# Nanobody recognition of a Bacteroidales winged helix-turn-helix domain

The target, a winged helix-turn-helix domain-containing protein from Bacteroidales, presents a chemically mixed site. Its strands expose valine, leucine and alanine beside loops rich in polar and charged groups. A binder must cover the nonpolar surface without leaving buried polar atoms short of hydrogen-bond partners.

Target sequence: MDIDSIGTWAGEVYKALEKSDTRSLGLKQIKKATKLKKDEIMAAFGWLGREGKIVITQLDEDIVAALVE

Starting nanobody: QVQLQESGGGLVQAGGSLRLSCAASGRTSSILRIGWFRQAPGKEREFVATVLVSGGRPVYADFVKGRFTLSRDNAKNMVYLQMNSLKPEDTAVYYCGAVSLELILKGSDNYQYWGQGTQVTVSS

Computed backbone of the complex, before any changes:
């Protein structure tokens, strides 16, 4: 895992969110759409969250990411 | 459940303005996103604008080109669509739709709650 890989994963997660009609996906939906593993998606969330591009909502073990825009 | 009610539609001349309102009620704390859509006779429903209830900038369809502004009043569970420089092509029934956190977690990939719509008619 390196910074270039995390940047790539962030781009893939962003595209999945942008393509969805609701601009919001749960973790399971993101795994299916990107074929990334959970730890890769969580790293992408950190990247996108730091950029201010997503908000994260956690409910128990479930996570939803939503585009700010 | 969530209920949505649009208001503010009407007849206006080209170049004019209207302000649409969407009132949300019911389990409003579960709403993640509210958006505006429109449907002209014989056409598919099309996206107009959406906003994340928790914050952020609205997203607009390309045809809006700065003419419409979406705003929100979370304390009142209201979302507004200010429509300026209206054209006859904007004539349609306008709907507000909502997405809930719980339905996204269940795998939904669409807006699940809809109002009944409000007619906007722009005459030349």
């Amino acid at each position: 895992m390196d910074i270039d890989s995390i940047g790539t994963w962030a781009g893939e997660v962003y595209k999945a969110l942008e393509k969805s009609d609701t601009r919001s996906l749960g973790l399971k939906q993101i795994k299916k759409a990107t074929k990334l593993k959970k730890d890769e998606i969580m790293a992408a969330f950190g990247w996108l969250g730091r950029e201010g591009k997503i908000v994260i909502t956690q409910l128990d073990e479930d996570i939803v990411a939503a585009l700010v825009e | 459940q969530v209920q949505l009610q649009e208001s503010g539609g009407g007849l206006v001349q080209a170049g004019g303005s209207l302000r649409l309102s969407c009132a949300a009620s019911g389990r409003t704390s579960s709403i993640l996103r509210i958006g505006w859509f429109r449907q002209a006779p014989g056409k598919e429903r099309e996206f107009v604008a959406t906003v994340l209830v928790s914050g952020g900038r609205p997203v607009y369809a390309d045809f809006v080109k700065g003419r419409f502004t979406l705003s929100r009043d979370n304390a009142k569970n209201m979302v507004y669509l200010q429509m300026n420089s209206l054209k006859p092509e904007d004539t349609a029934v306008y709907y507000c739709g909502a997405v809930s956190l719980e339905l996204i977690l269940k795998g939904s990939d669409n807006y699940q709650y809809w109002g009944q719509g409000t007619q906007v008619t722009v005459s030349s």

All structures and outcomes here are computational predictions, and no binding was measured. Numbering is sequential along each chain and follows no antibody scheme. Each round edits the baseline, the best nanobody so far.

## Round 1: L32T, G107S and Y111F

In the binder, L32 (CDR1) rests on target A66, while in CDR3 the G107 backbone hydrogen-bonds to target Q29 and Y111 lies against target T22. The calculation disfavors the combination. No reliable binding mode emerges, and the loss cannot be assigned to any one edit.

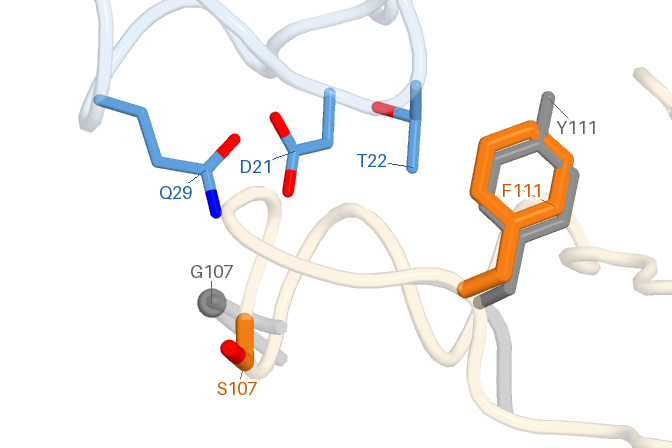
Y111F and G107S near target D21, T22 and Q29, with old side chains gray, new ones orange and target residues blue. Dashes in these pictures mark polar contacts in a single prediction; the text counts only contacts that most of the models share.

## Round 2: L105G and Y111P

Binder L105, in CDR3, contacts target L59, D62 and V64, and Y111 meets target T22. This pair is disfavored, and its placement is uncertain. Both edits remove a large side chain and alter backbone flexibility, so either could be responsible.

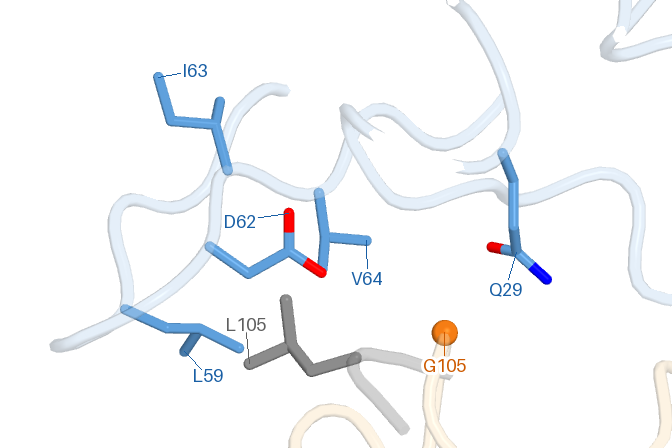
L105G with target Q29, L59, D62, I63 and V64.

## Round 3: Y111V

Here only the tyrosine against target T22 changes. Valine is disfavored and yields no dependable pose. A short, branched side chain probably cannot replace the ring in covering T22 or supporting CDR3.

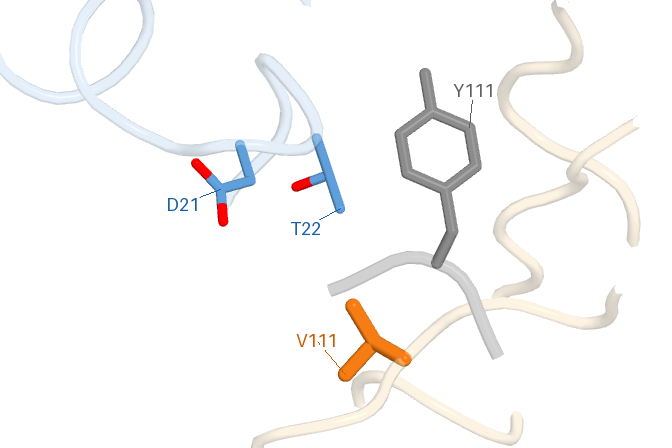
Y111V overlaid on the baseline pose, with target D21 and T22.

## Round 4: L52F

Binder L52, in CDR2, sits on a nonpolar patch formed by target V55, A66 and V68. The calculation strongly disfavors phenylalanine and cannot place the variant with confidence. Since both residues are hydrophobic, the larger, rigid ring may simply be the wrong shape.

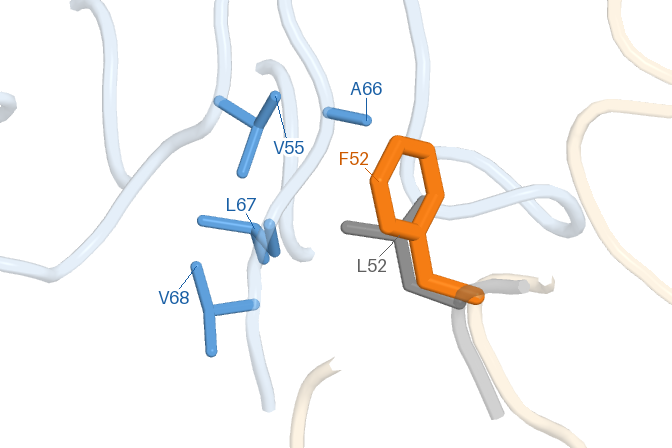
L52F with target V55, A66, L67 and V68.

## Round 5: R33K

Binder R33, in CDR1, hydrogen-bonds to target S24 and the backbones of T22, R23 and L67, despite the nearby positive charge of R23. Lysine is strongly disfavored, leaving the complex poorly defined. It keeps the charge, but its single amine probably cannot span the acceptors reached by arginine's flat guanidinium group.

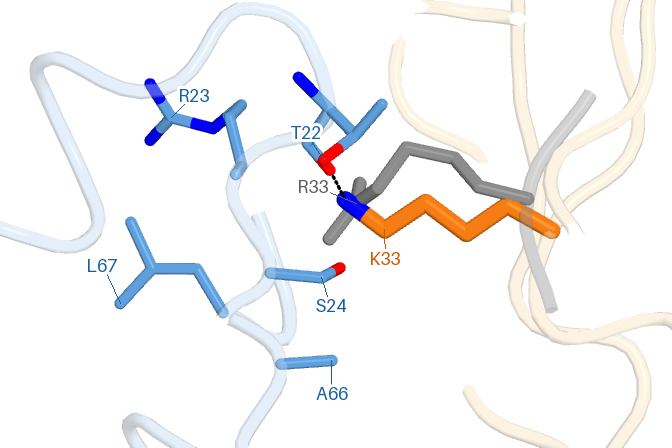
R33K with target T22, R23, S24, A66 and L67.

## Round 6: V99N and I104Q

Within CDR3, V99 touches target T22, and I104 nestles among target T22, S24, L25 and V64. Together the amides are heavily disfavored, and no trustworthy pose results. Burying polar groups in place of hydrocarbon is a plausible cost, though their separate effects are unknown.

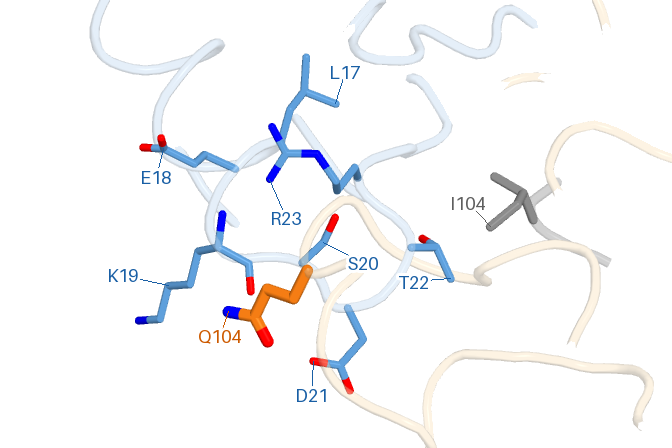
I104Q overlaid on the baseline pose, with target L17 through R23.

## Round 7: L105G

This edit alone removes the leucine lying against target L59, D62 and V64. It is strongly favored by the calculation and enters the baseline. G105 only grazes those residues and E61. Binder L52 also loses target A66, and binder S108 loses its backbone hydrogen bond to Q29.

These losses do not explain the gain. Glycine may ease loop strain or relieve crowding near the target's acidic residues. The result also implicates Y111P in round 2.

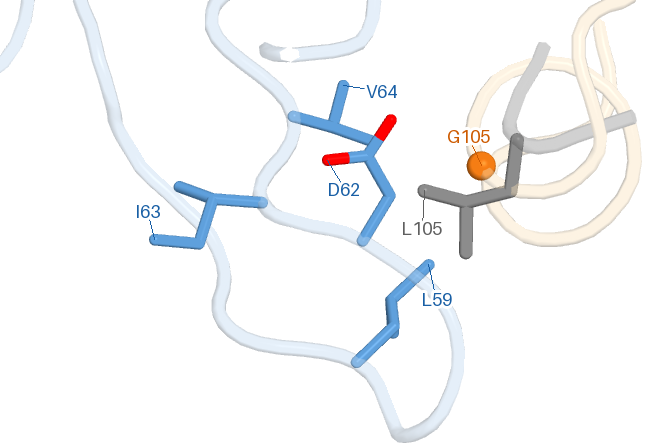
L105G with target L59, D62, I63 and V64.

## Round 8: L52M, G105R and Y111R

Binder L52 now rests on target V55, G105 skims L59, E61, D62 and V64, and Y111 covers T22. The calculation strongly disfavors the set and finds no convincing arrangement. Arginine at 105 could in principle pair with the acids, but it restores bulk there while the other edits disturb established contacts. No single cause is isolated.

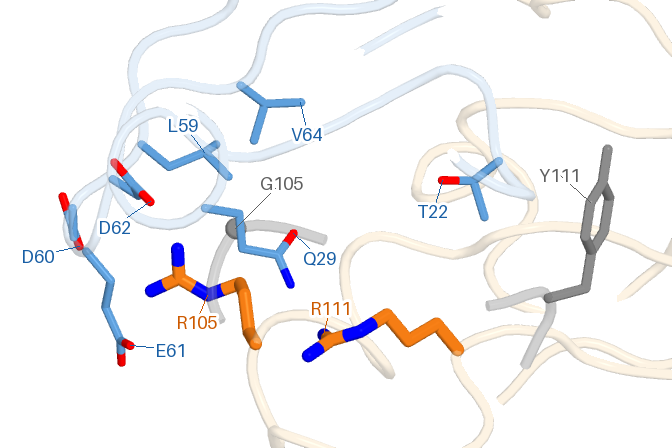
Y111R and G105R overlaid on the baseline pose, with target T22, Q29, L59 through D62 and V64.

## Round 9: N110G

Binder N110, in CDR3, only brushes target T22. Glycine here is strongly disfavored. The marginal contact persists, and binder S108 and D109 gain hydrogen bonds to target Q29, but I104 loses T22. Asparagine may therefore help shape the loop that seats I104.

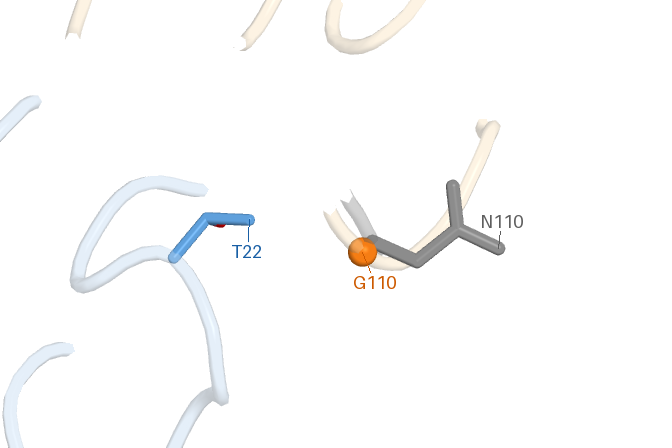
N110G with target T22.

## Round 10: L101I

Binder L101, in CDR3, lies across target T57, L59 and V64. The calculation is essentially indifferent to isoleucine, so leucine stays. I101 retains T57 and V64 but not L59. Elsewhere, binder S108 regains its bond to Q29 and L52 loses V55. This patch appears to tolerate either aliphatic shape.

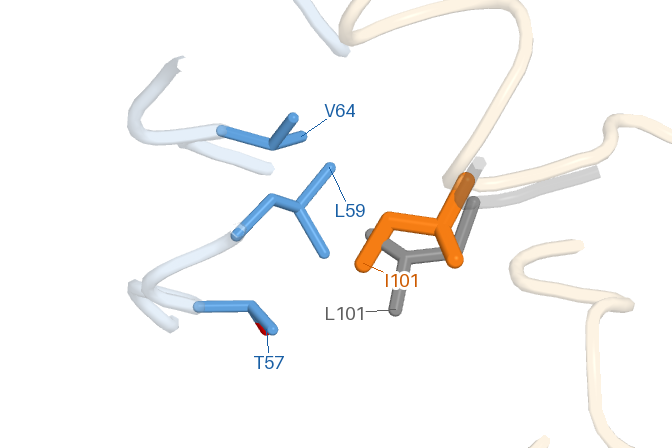
L101I with target T57, L59 and V64.

## Round 11: I104S

In the baseline, I104 contacts target T22, L25 and V64. Serine is strongly disfavored by the calculation. It reaches only V64, suggesting that a substantial nonpolar side chain is needed to bridge the target's loop and strands.

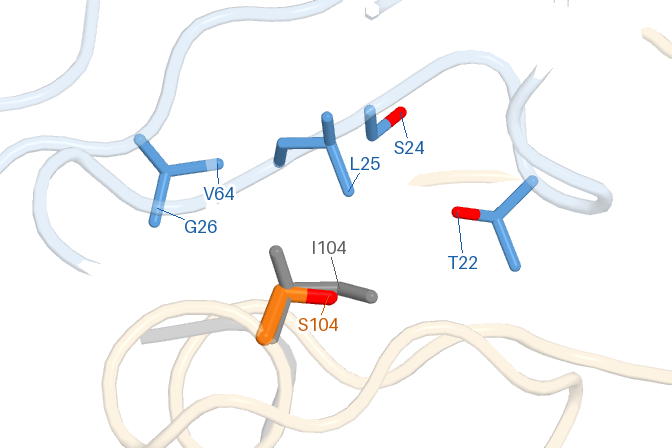
I104S with target T22, S24, L25, G26 and V64.

## Round 12: S100D and Q112V

Neither of these CDR3 residues touches the target consistently. The pair is favored and carried forward. The new side chains also lack stable contacts, but binder I104 gains target S24, and binder D109 meets S20 and hydrogen-bonds to the D21 backbone. An indirect adjustment of CDR3 seems likely, though neither edit can be credited alone.

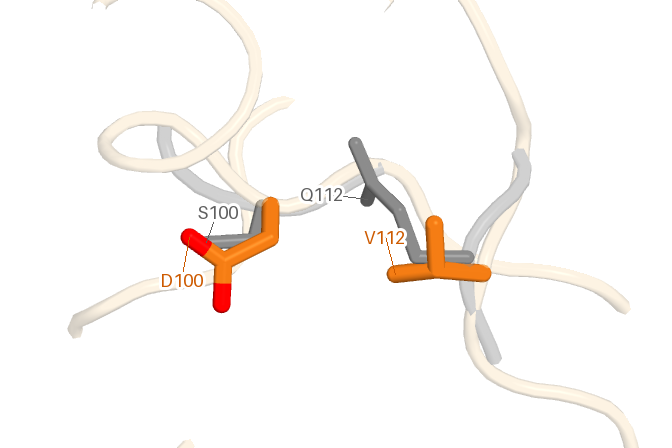
S100D and Q112V, with no target residue close enough to draw.

## Round 13: S108M and N110G

Binder S108, in CDR3, now has no persistent target contact, and N110 lightly touches T22. The calculation disfavors these edits. M108 finds no steady partner, G110 remains marginal, and binder G107 loses its backbone bond to Q29. This fits a structural role for N110, although methionine may contribute.

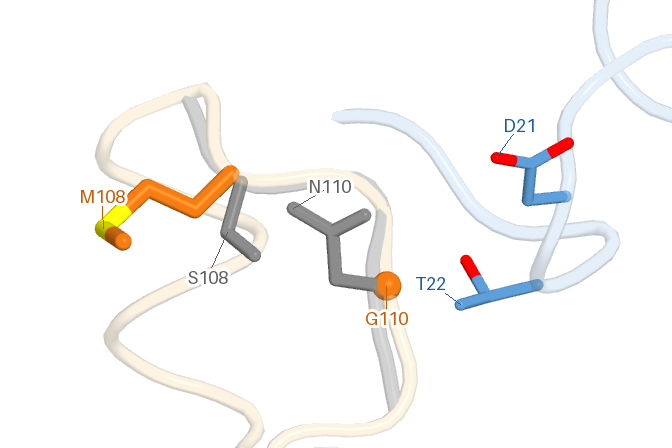
N110G and S108M with target D21 and T22.

## Round 14: I31L, V53W and G56D

Binder I31 (CDR1) and V53 (CDR2) make no lasting target contact, while G56 (CDR2) grazes target V68. The trio is favored and joins the baseline. None of the new residues engages the target steadily, but binder L52 and R57 both gain contact with V68. The edits may jointly reposition CDR2 over this valine.

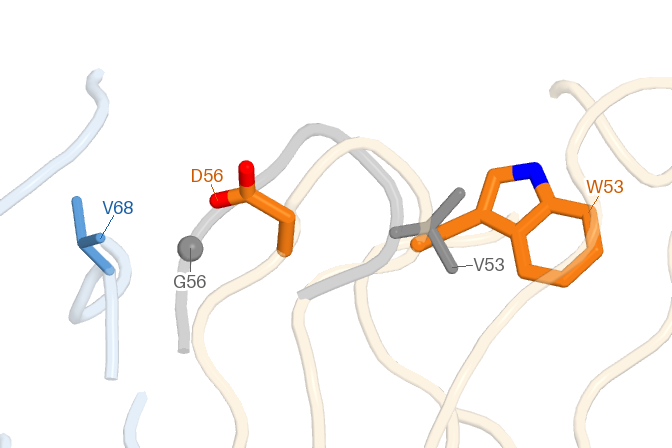
G56D and V53W with target V68.

## Round 15: S30N

Binder S30, in CDR1, has no regular contact with the target. Asparagine is neither favored nor disfavored, and serine is retained. N30 is equally unengaged, as expected for a polar exchange outside the interface.

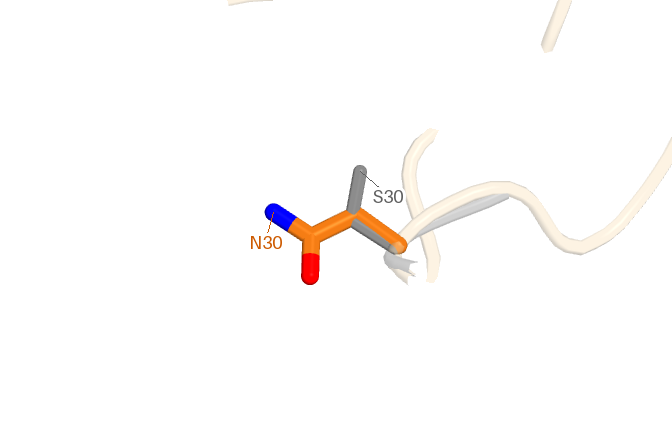
S30N, with no target residue near enough to show.

## Round 16: R33S, I104Y and G107V

Binder R33 bonds to target T22, R23, S24 and L67, I104 contacts T22, S24, L25 and V64, and the G107 backbone bonds to Q29. The calculation heavily disfavors the combination, with no secure pose. Losing the guanidinium, crowding position 104 and restricting the backbone at 107 could each contribute.

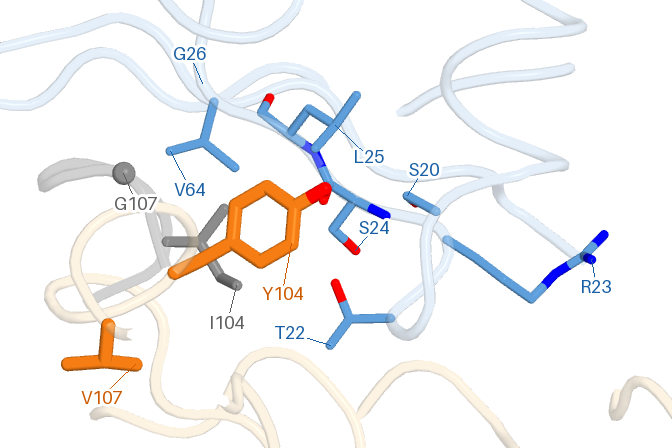
I104Y and G107V overlaid on the baseline pose, with target S20, T22 through G26 and V64.

## Round 17: R33K, L101D and N110T

These edits replace the arginine bonded to target T22, R23, S24 and L67, the leucine on T57, L59 and V64, and the asparagine beside T22. They are strongly disfavored, and the binder's position is unresolved. R33K was damaging alone and may suffice, although a carboxylate at 101 would also face largely nonpolar surroundings.

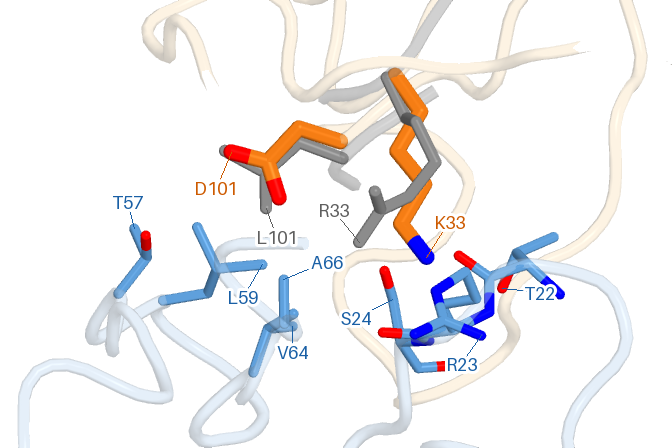
R33K and L101D overlaid on the baseline pose, with target T22, R23, S24, T57, L59, V64 and A66.

## The final design and what the site prefers

The best design is that of round 14, carrying I31L, V53W, G56D, S100D, L105G and Q112V. It is strongly favored over the start, and its predicted interface is confident.

Final nanobody: QVQLQESGGGLVQAGGSLRLSCAASGRTSSLLRIGWFRQAPGKEREFVATVLWSGDRPVYADFVKGRFTLSRDNAKNMVYLQMNSLKPEDTAVYYCGAVDLELIGKGSDNYVYWGQGTQVTVSS

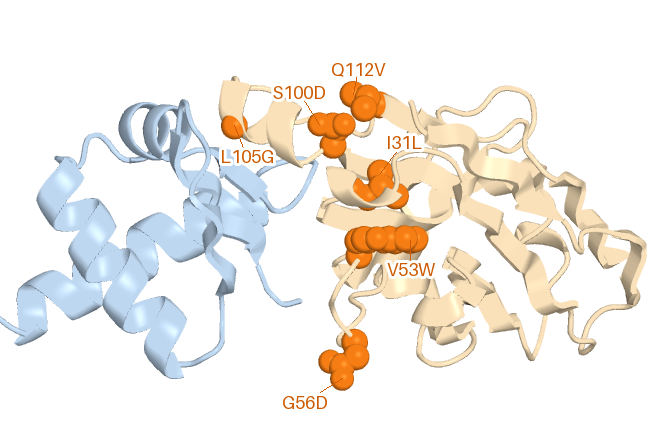
The final complex, with the target pale blue, the binder pale orange and side chains that differ from the start shown as orange spheres.

The predictions favor arginine at binder position 33, bonding to target S24 and the surrounding backbone. They also favor aliphatic contacts from the binder: I104 between target T22, L25 and V64, leucine or isoleucine at 101 on T57 and V64, and L52 on V55 and V68. Binder Y111 is preferred against target T22.

Other modelled contacts were not tested individually. Binder L32 meets target A66, V99 meets T22, R57 and V59 lie near the target's C-terminus, and G107 bonds to Q29. Binder D109 hydrogen-bonds to the D21–T22 loop despite the like charge of D21.

Loop shape appears to matter too, since none of the retained substitutions makes a firm target contact itself. The predictions favor glycine over leucine at 105 and asparagine over glycine at 110. They argue against lysine at 33, phenylalanine at 52, valine at 111, and shrinking I104 to a small polar residue.